# An antibody Fv against the ParE toxin

The starting design was an antibody Fv lying along a helix of ParE, the toxin of an alphaproteobacterial parDE type II toxin-antitoxin system. All structures and binding outcomes here were computed, and none was measured.

Target: MAKLIVSPQAELDTATIVAMLTDTAGTSVAERYRRDFEELFERFTKFPTSGSPRRSLSRYARIGVVAPYVVIYEHRGETVRIVRVLDGRRNITRKLVRE

Starting design: VH: EVQLQQSGPELVKPGASVKMSCKASGYTFTYYVMHWVKQKPGQGLEWIGFINPLYDFIKYNEKFKGKATLTSDKSSSTAYMELSSLTSKDSAVYYCARQDPGQPALDYWGQGTTLTVSS VL: DVLMTQTPLSLPVSLGDQASISCRSSQSLQYSKGLNLLEWYLQKPGQSPKLLIYKASYRYSGVPDRFSGSGSGTDFTLKISRVEAEDLGVYYCFQSLKSPKTFGGGTKLEIK

Predicted structure:
Amino acid sequence: MAKLIVSPQAELDTATIVAMLTDTAGTSVAERYRRDFEELFERFTKFPTSGSPRRSLSRYARIGVVAPYVVIYEHRGETVRIVRVLDGRRNITRKLVRE
Amino acid sequence: EVQLQQSGPELVKPGASVKMSCKASGYTFTYYVMHWVKQKPGQGLEWIGFINPLYDFIKYNEKFKGKATLTSDKSSSTAYMELSSLTSKDSAVYYCARQDPGQPALDYWGQGTTLTVSS
Amino acid sequence: DVLMTQTPLSLPVSLGDQASISCRSSQSLQYSKGLNLLEWYLQKPGQSPKLLIYKASYRYSGVPDRFSGSGSGTDFTLKISRVEAEDLGVYYCFQSLKSPKTFGGGTKLEIK
Repeated sequence: MAKLIVSPQAELDTATIVAMLTDTAGTSVAERYRRDFEELFERFTKFPTSGSPRRSLSRYARIGVVAPYVVIYEHRGETVRIVRVLDGRRNITRKLVRE
Repeated sequence: EVQLQQSGPELVKPGASVKMSCKASGYTFTYYVMHWVKQKPGQGLEWIGFINPLYDFIKYNEKFKGKATLTSDKSSSTAYMELSSLTSKDSAVYYCARQDPGQPALDYWGQGTTLTVSS
Repeated sequence: DVLMTQTPLSLPVSLGDQASISCRSSQSLQYSKGLNLLEWYLQKPGQSPKLLIYKASYRYSGVPDRFSGSGSGTDFTLKISRVEAEDLGVYYCFQSLKSPKTFGGGTKLEIK
């Protein structure tokens, strides 16, 4: 199993999403998404190459989905690093990822 | 391009009700939350509530419960606010404003609907 | 309700001046580490409000970099490094953490 690292930006992304969903859709919906993100991150530790490559973002970038959100991660060696969690309905560019 | 087009000005008598609209275009209506905000002439802004059309989830400022009713029509991408039992205190400009579901931000606002309640 | 207190109420400036607007909340606006649910809006005369800053310090797309937001918890500041004519109007802070969501009373940025 790969080592999981969640970047500070991805932690903030996830916290923001959960806060907004708690407020705008209720705690049940928000908790489902939080659990789905955690399960997806854990799946990447078991299957690090399961996400689709997205080389336009970086050499090692891969994506997974918790619709409508896109989880951007990098797999290098024995490490999976969650880089960002972004709304997939946005135009996801290198600039947006690096913010 | 995102637009929120609000219905035209209303002049009504005390005791009546009014239903104003906010028609959204340029985005998928059910993916965003719609807020309503009141502004009395020469005064600040007051939050009324929101509707999330995806989940049919509504929150009201307690001050406006019983005064305001928020609904939406997904097929026409339109949010509505009905104000009942109108008094002169309800005379204001009313804005609709869109919230990105992943960000705490009202990123697009309608042009406002002016309501005048005169005796 | 969370009380949002803005100071000053009126801020006369000359074009090119630096401006600083304070917003204080009666309760912490921190949802989690690094996340403060505080926004800034500008309303120009005859217009609807426009988003400037969200999450206390993030500039909305298209907002000039002369605008910056800072602060956490209960104390927040909006700074304009060099005021231009298009910046004139009323600035509102807004908290979205607690129900009911509440605006500050506004700060009018105007020419001396």

Numbering runs sequentially along each chain. The light-chain loops covered target L12 through M20, while heavy-chain CDR-H2 rested on target D23 through V29. Heavy-chain K59 and light-chain K101 both formed salt bridges with target D23. Off to one side, heavy-chain Y31 lay against target R89, and heavy-chain D100 sat near the similarly charged target D87.

## The heavy-chain loops along the helix

The first step combined heavy-chain P104→K and light-chain K55→N, and predicted affinity declined. The lysine lay against target M20 as the proline had, while the asparagine lost a faint contact with target T16. A charge beside methionine may have been a poor fit.

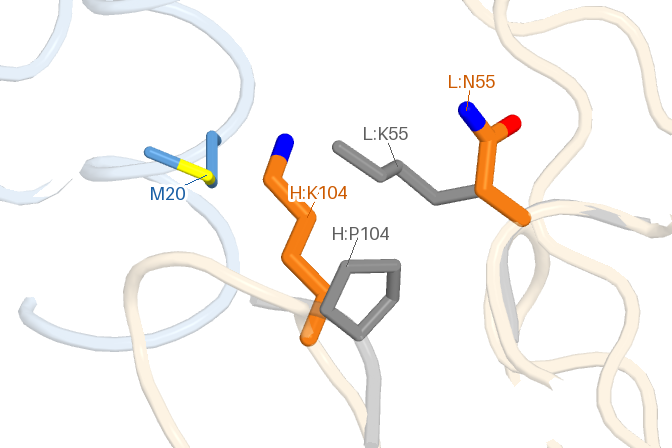
Heavy-chain P104→K and light-chain K55→N with target M20, the old binder overlaid on the new pose; old side chains are gray, new ones orange and target residues blue. Here and below, any dashes link polar atoms that lie close in one sampled model; some don't hold up in repeat predictions, and the text doesn't count them.

Next to the working design, the variant with heavy-chain Y31→F and F57→D was predicted to bind far worse. The phenylalanine lost hold of target R89, and the aspartate traded packing on target T24, A25 and G26 for hydrogen bonds to S28. The pose also changed, making either swap hard to judge.

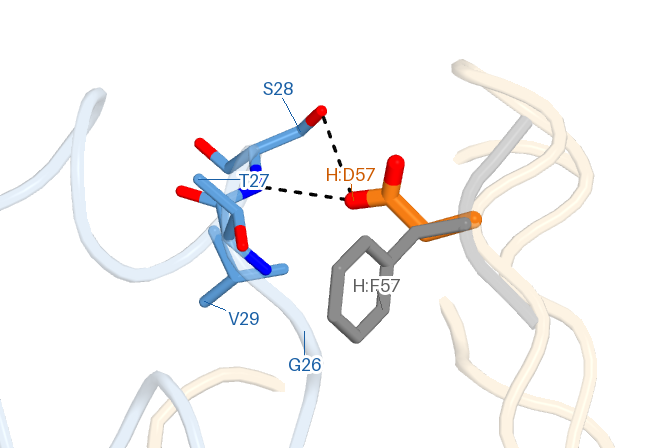
Heavy-chain F57→D with target G26 through V29, the old binder overlaid on the new pose.

Modelled binding after heavy-chain Y31→Q and Q103→R remained comparable. The glutamine hydrogen-bonded to target R89 in place of packing, but the arginine brought positive charge near target R90. A gain and a penalty may have cancelled.

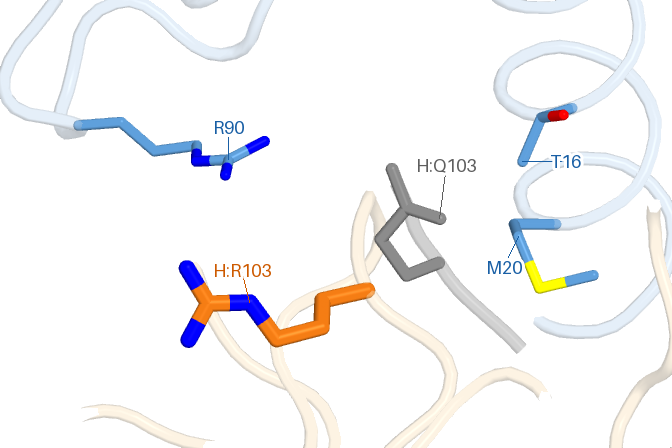
Heavy-chain Q103→R with target T16, M20 and R90.

With heavy-chain N52→K and light-chain G34→W, binding was expected to stay flat. The lysine gave up a hydrogen bond to the target T24 backbone, and neighbouring contacts with target A25 and V29 disappeared. The tryptophan covered target L12 where glycine had hardly reached, perhaps compensating.

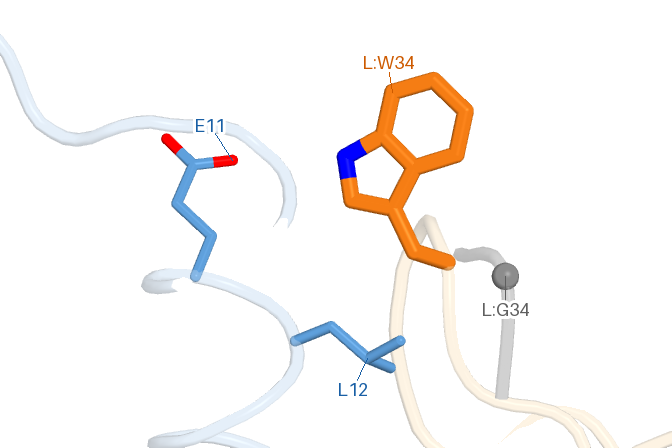
Light-chain G34→W with target E11 and L12.

For the variant carrying heavy-chain Y55→F and P104→L with light-chain Y58→S, predicted affinity held steady. The phenylalanine added target Y33 to its contacts with A25 and V29, the leucine stayed on target M20, and the serine let go of target L12. Hydrophobic contact seemed mainly redistributed.

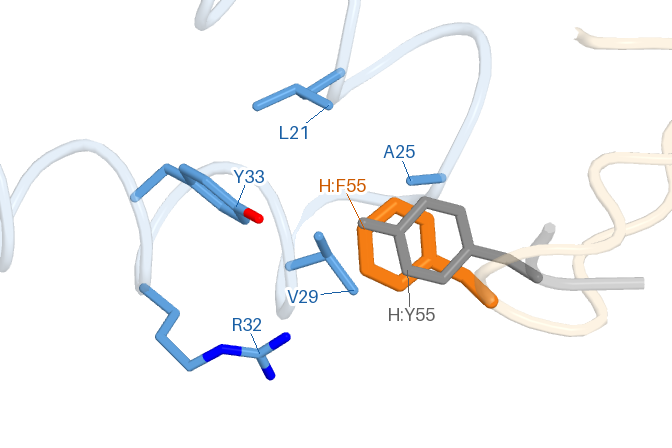
Heavy-chain Y55→F with target A25, V29 and Y33.

The step pairing heavy-chain Q103→T with light-chain G34→N was predicted to bind better than the working design, and both swaps were kept. The threonine made no lasting contact, and the asparagine only grazed target L12. Light-chain K55 gained a hydrogen bond to target T16, so the benefit may have been indirect.

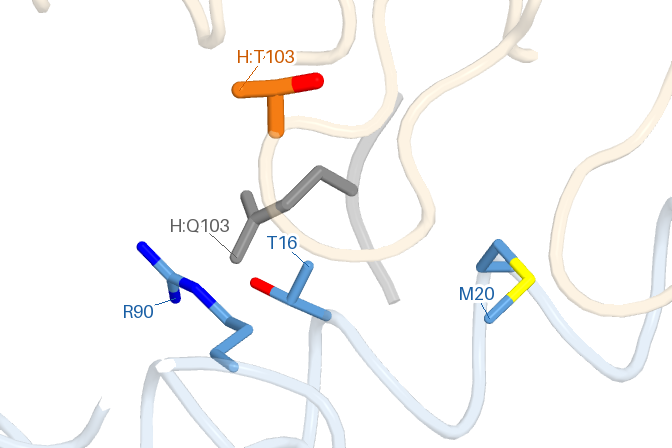
Heavy-chain Q103→T with target T16, M20 and R90.

## The light-chain CDR-L1 edge

Computed binding after heavy-chain N52→Y and light-chain L35→A deteriorated sharply. The tyrosine replaced the hydrogen bond to target T24 with packing, and the alanine no longer reached target L12 or A15. Light-chain contacts with target T16 and A19 also went, suggesting that this edge had loosened.

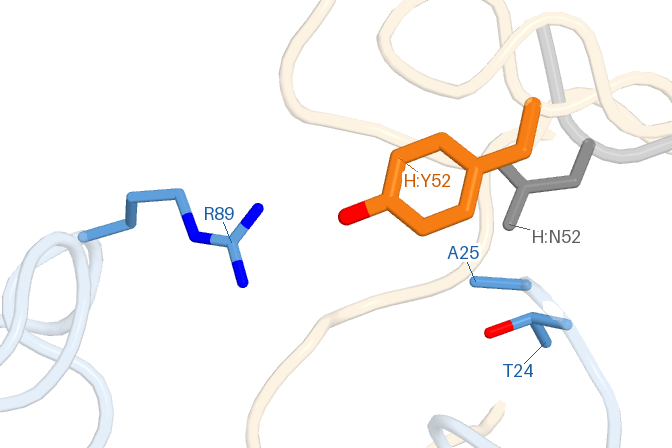
Heavy-chain N52→Y with target T24, A25 and R89.

With heavy-chain Y31→I and light-chain L35→E, binding was expected to go down. The isoleucine stayed against target R89 and added a backbone hydrogen bond, but the glutamate abandoned target L12 and A15, a nonpolar patch unlikely to welcome a carboxylate. Heavy-chain P104 also came off target T16 and M20.

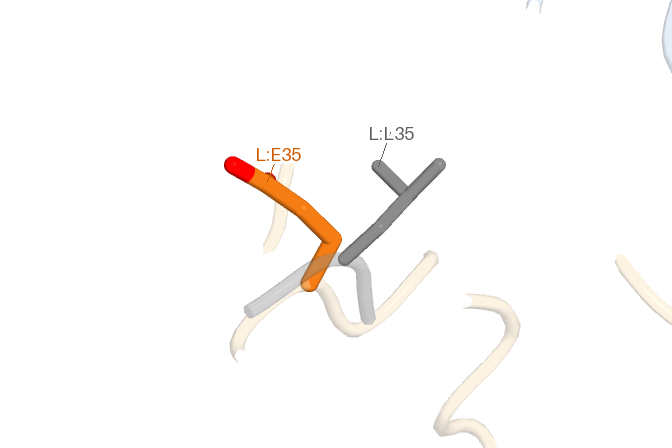
Light-chain L35→E, the old binder overlaid on the new pose, with no target residue near enough to draw.

For heavy-chain Y31→F together with light-chain S32→R, predicted affinity fell. The phenylalanine preserved packing on target R89. The arginine reached target A15 but approached target R34, a possible repulsion, and light-chain K55 lost its hydrogen bond to target T16.

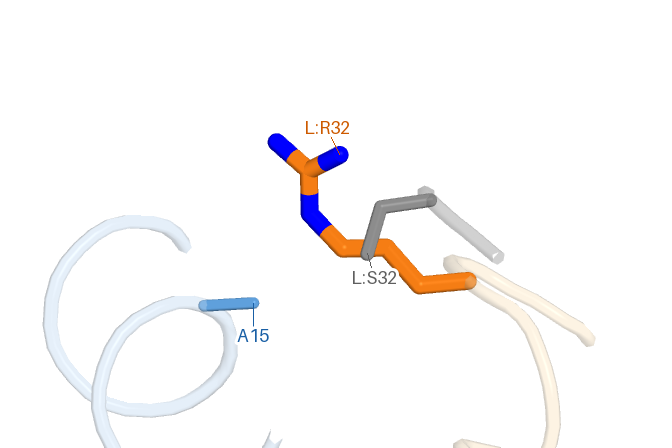
Light-chain S32→R with target A15.

## CDR-H3 and the surface around target D87

Compared with the working design, the variant with heavy-chain F57→I, P101→R and G102→A was predicted to bind better, and all three were carried forward. The proline had only skimmed the target, whereas the arginine formed a salt bridge with target D87, packed on P68 and hydrogen-bonded through its backbone to Y69. That plausibly outweighed its closeness to target R89. The isoleucine retained only target A25, and the alanine made glancing contacts.

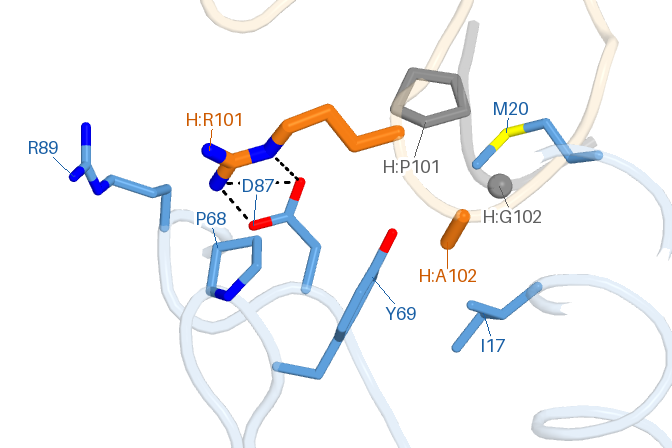
Heavy-chain P101→R and G102→A with target P68, Y69, D87 and R89.

Modelled binding after heavy-chain D100→G and R101→P deteriorated. The glycine removed a negative charge near target D87, and the proline kept the backbone bond to target Y69, but the salt bridge and P68 contact were gone. This suggested that the arginine side chain itself mattered.

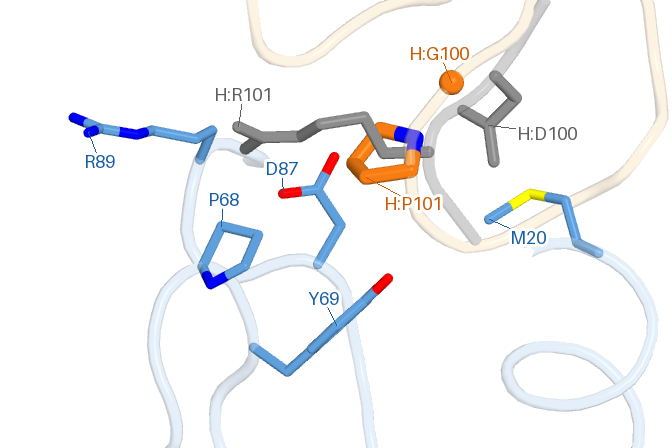
Heavy-chain R101→P and D100→G with target P68, Y69, D87 and R89.

With heavy-chain Y31→R and Y55→D plus light-chain S32→H, binding was expected to drop steeply. The new arginine faced the like charge of target R89, the aspartate surrendered the ring's packing on target A25 and V29, and heavy-chain R101 lost its salt bridge. The histidine's new contacts with target E11 and A15 apparently could not make up for this.

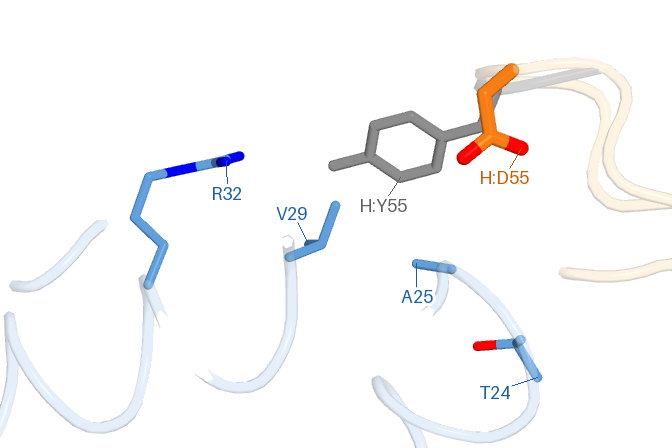
Heavy-chain Y55→D with target A25, V29 and R32.

For the heavy-chain Y32→K, N52→H and R101→V variant, predicted affinity declined. The lysine took over the salt bridge to target D87, while the valine left target P68 and Y69 for I17, M20 and L21. The histidine touched target T24 without a hydrogen bond. Pairing with target D87 was seemingly not sufficient by itself.

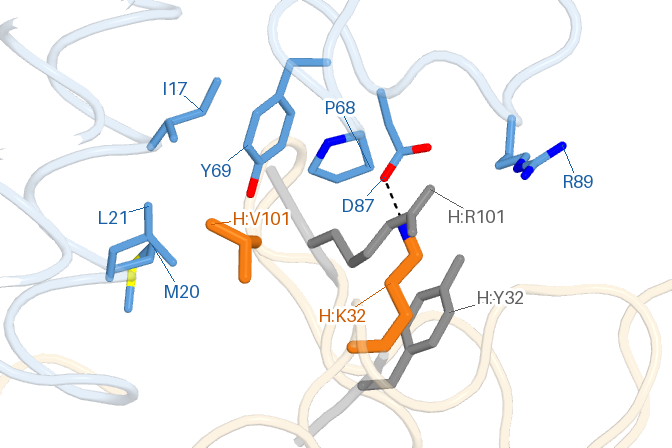
Heavy-chain R101→V and Y32→K with target I17, M20, L21 and D87.

## CDR-H2 and the middle of the interface

Set against the working design, heavy-chain N52→D with T103→V was predicted to bind far worse. Aspartate lacks the amide donor that had probably engaged the target T24 backbone, and that bond vanished. The valine left target T16, where the threonine had by then settled, and heavy-chain R101 lost its packing on target P68 and D87.

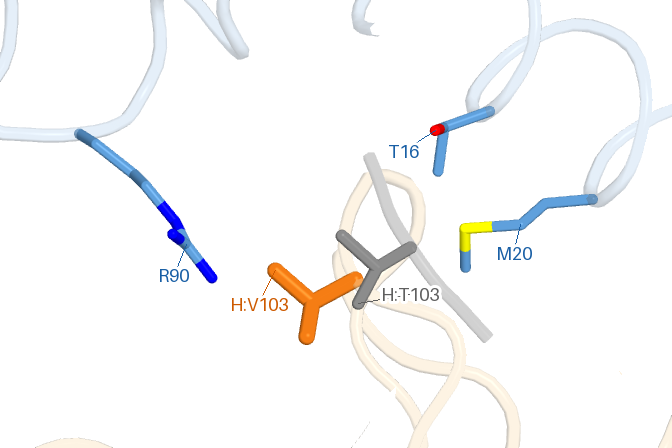
Heavy-chain T103→V with target T16, M20 and R90.

Computed binding after heavy-chain I57→R and Q99→W with light-chain S96→H deteriorated greatly. The arginine hydrogen-bonded to the target D23 backbone as heavy-chain K59 lost its own bond there. Both new rings pressed on target M20, previously little touched, and that bulk may have displaced heavy-chain R101 from target P68.

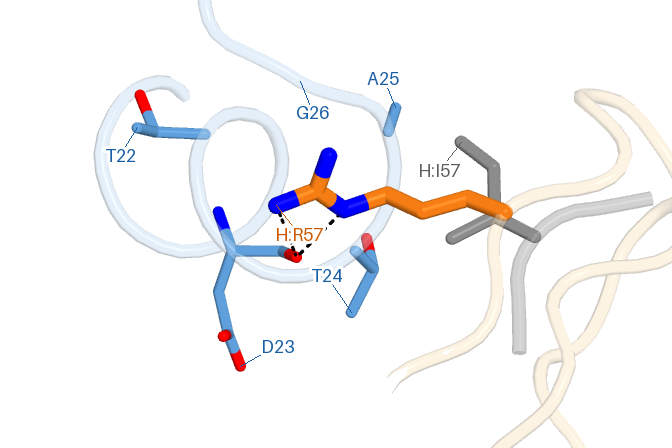
Heavy-chain I57→R with target D23, T24 and A25.

With heavy-chain F50→L and T103→N plus light-chain Y31→L, binding was expected to stay level. The heavy-chain replacements loosened contact with target D23, T24 and T16, while the light-chain leucine still covered target A19. The contacts did not explain why these losses were tolerated.

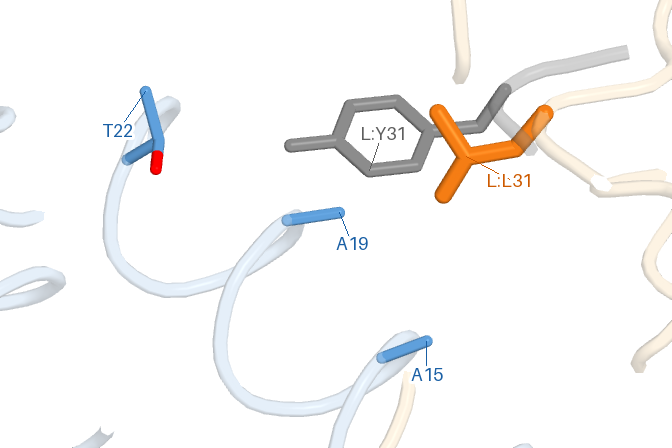
Light-chain Y31→L with target A15, A19 and T22.

## Target R89 and the helix face

For heavy-chain Y31→D and P53→L with light-chain Y60→F, predicted affinity improved, and the trio joined the working design. The tyrosine at heavy-chain 31 had come to merely brush target R89, whereas the aspartate formed a salt bridge with it. Neither other position had steady target contact, making this charge pair the likeliest explanation, though it was never tested alone.

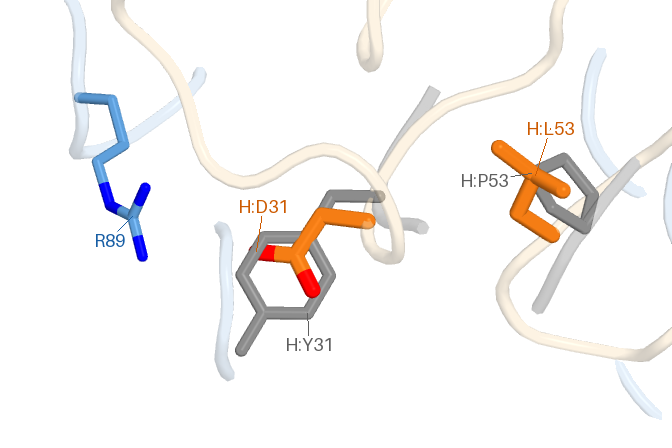
Heavy-chain Y31→D and P53→L with target R89.

Relative to the working design, heavy-chain P104→Y with light-chain S96→N was predicted to bind much worse. Where proline had grazed the helix, tyrosine packed on target A19, M20 and D23 and added hydrogen bonds; the asparagine changed little. However, heavy-chain R101 lost target P68 and Y69, suggesting that the large ring had pushed CDR-H3 out of place.

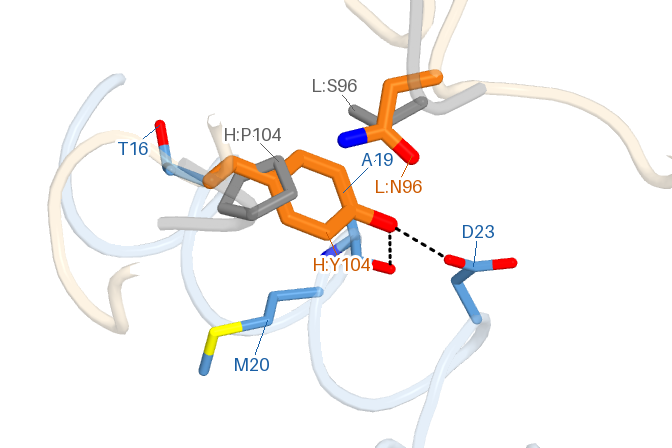
Heavy-chain P104→Y and light-chain S96→N with target A19, M20 and D23.

## What ParE asks of a binder

The best design carried heavy-chain Y31→D, P53→L, F57→I, P101→R, G102→A and Q103→T, with light-chain G34→N and Y60→F. It was predicted to bind far better than the start, with a confidently modelled interface.

Final design: VH: EVQLQQSGPELVKPGASVKMSCKASGYTFTDYVMHWVKQKPGQGLEWIGFINLLYDIIKYNEKFKGKATLTSDKSSSTAYMELSSLTSKDSAVYYCARQDRATPALDYWGQGTTLTVSS VL: DVLMTQTPLSLPVSLGDQASISCRSSQSLQYSKNLNLLEWYLQKPGQSPKLLIYKASYRFSGVPDRFSGSGSGTDFTLKISRVEAEDLGVYYCFQSLKSPKTFGGGTKLEIK

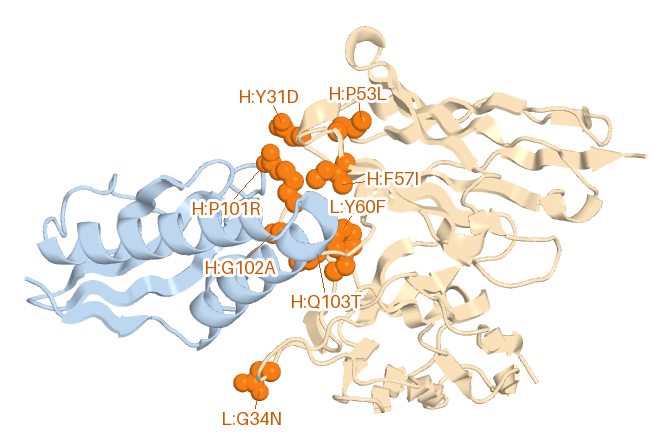
The final complex, with the target pale blue, the binder pale orange and side chains that differ from the start as orange spheres.

Because swaps always came in groups, the individual preferences are inferences. The predictions favor complementary charges: arginine at heavy-chain 101 for target D87, also reaching P68 and Y69, and aspartate at heavy-chain 31 for target R89. The lysines at heavy-chain 59 and light-chain 101, which paired with target D23, were never varied.

Along the helix, the predictions favor nonpolar cover: leucine at light-chain 35 over target L12, A15 and T16, an aromatic ring at heavy-chain 55 over target A25 and V29, and a hydrophobic residue at heavy-chain 57. Asparagine at heavy-chain 52 suited the target T24 backbone, although one lysine variant held level.

They argue against carboxylates on those nonpolar patches, extra positive charge facing target R89, and large rings crowded against target M20. Added contacts there did not raise predicted affinity when they came at the expense of the hold CDR-H3 had on target P68 and Y69.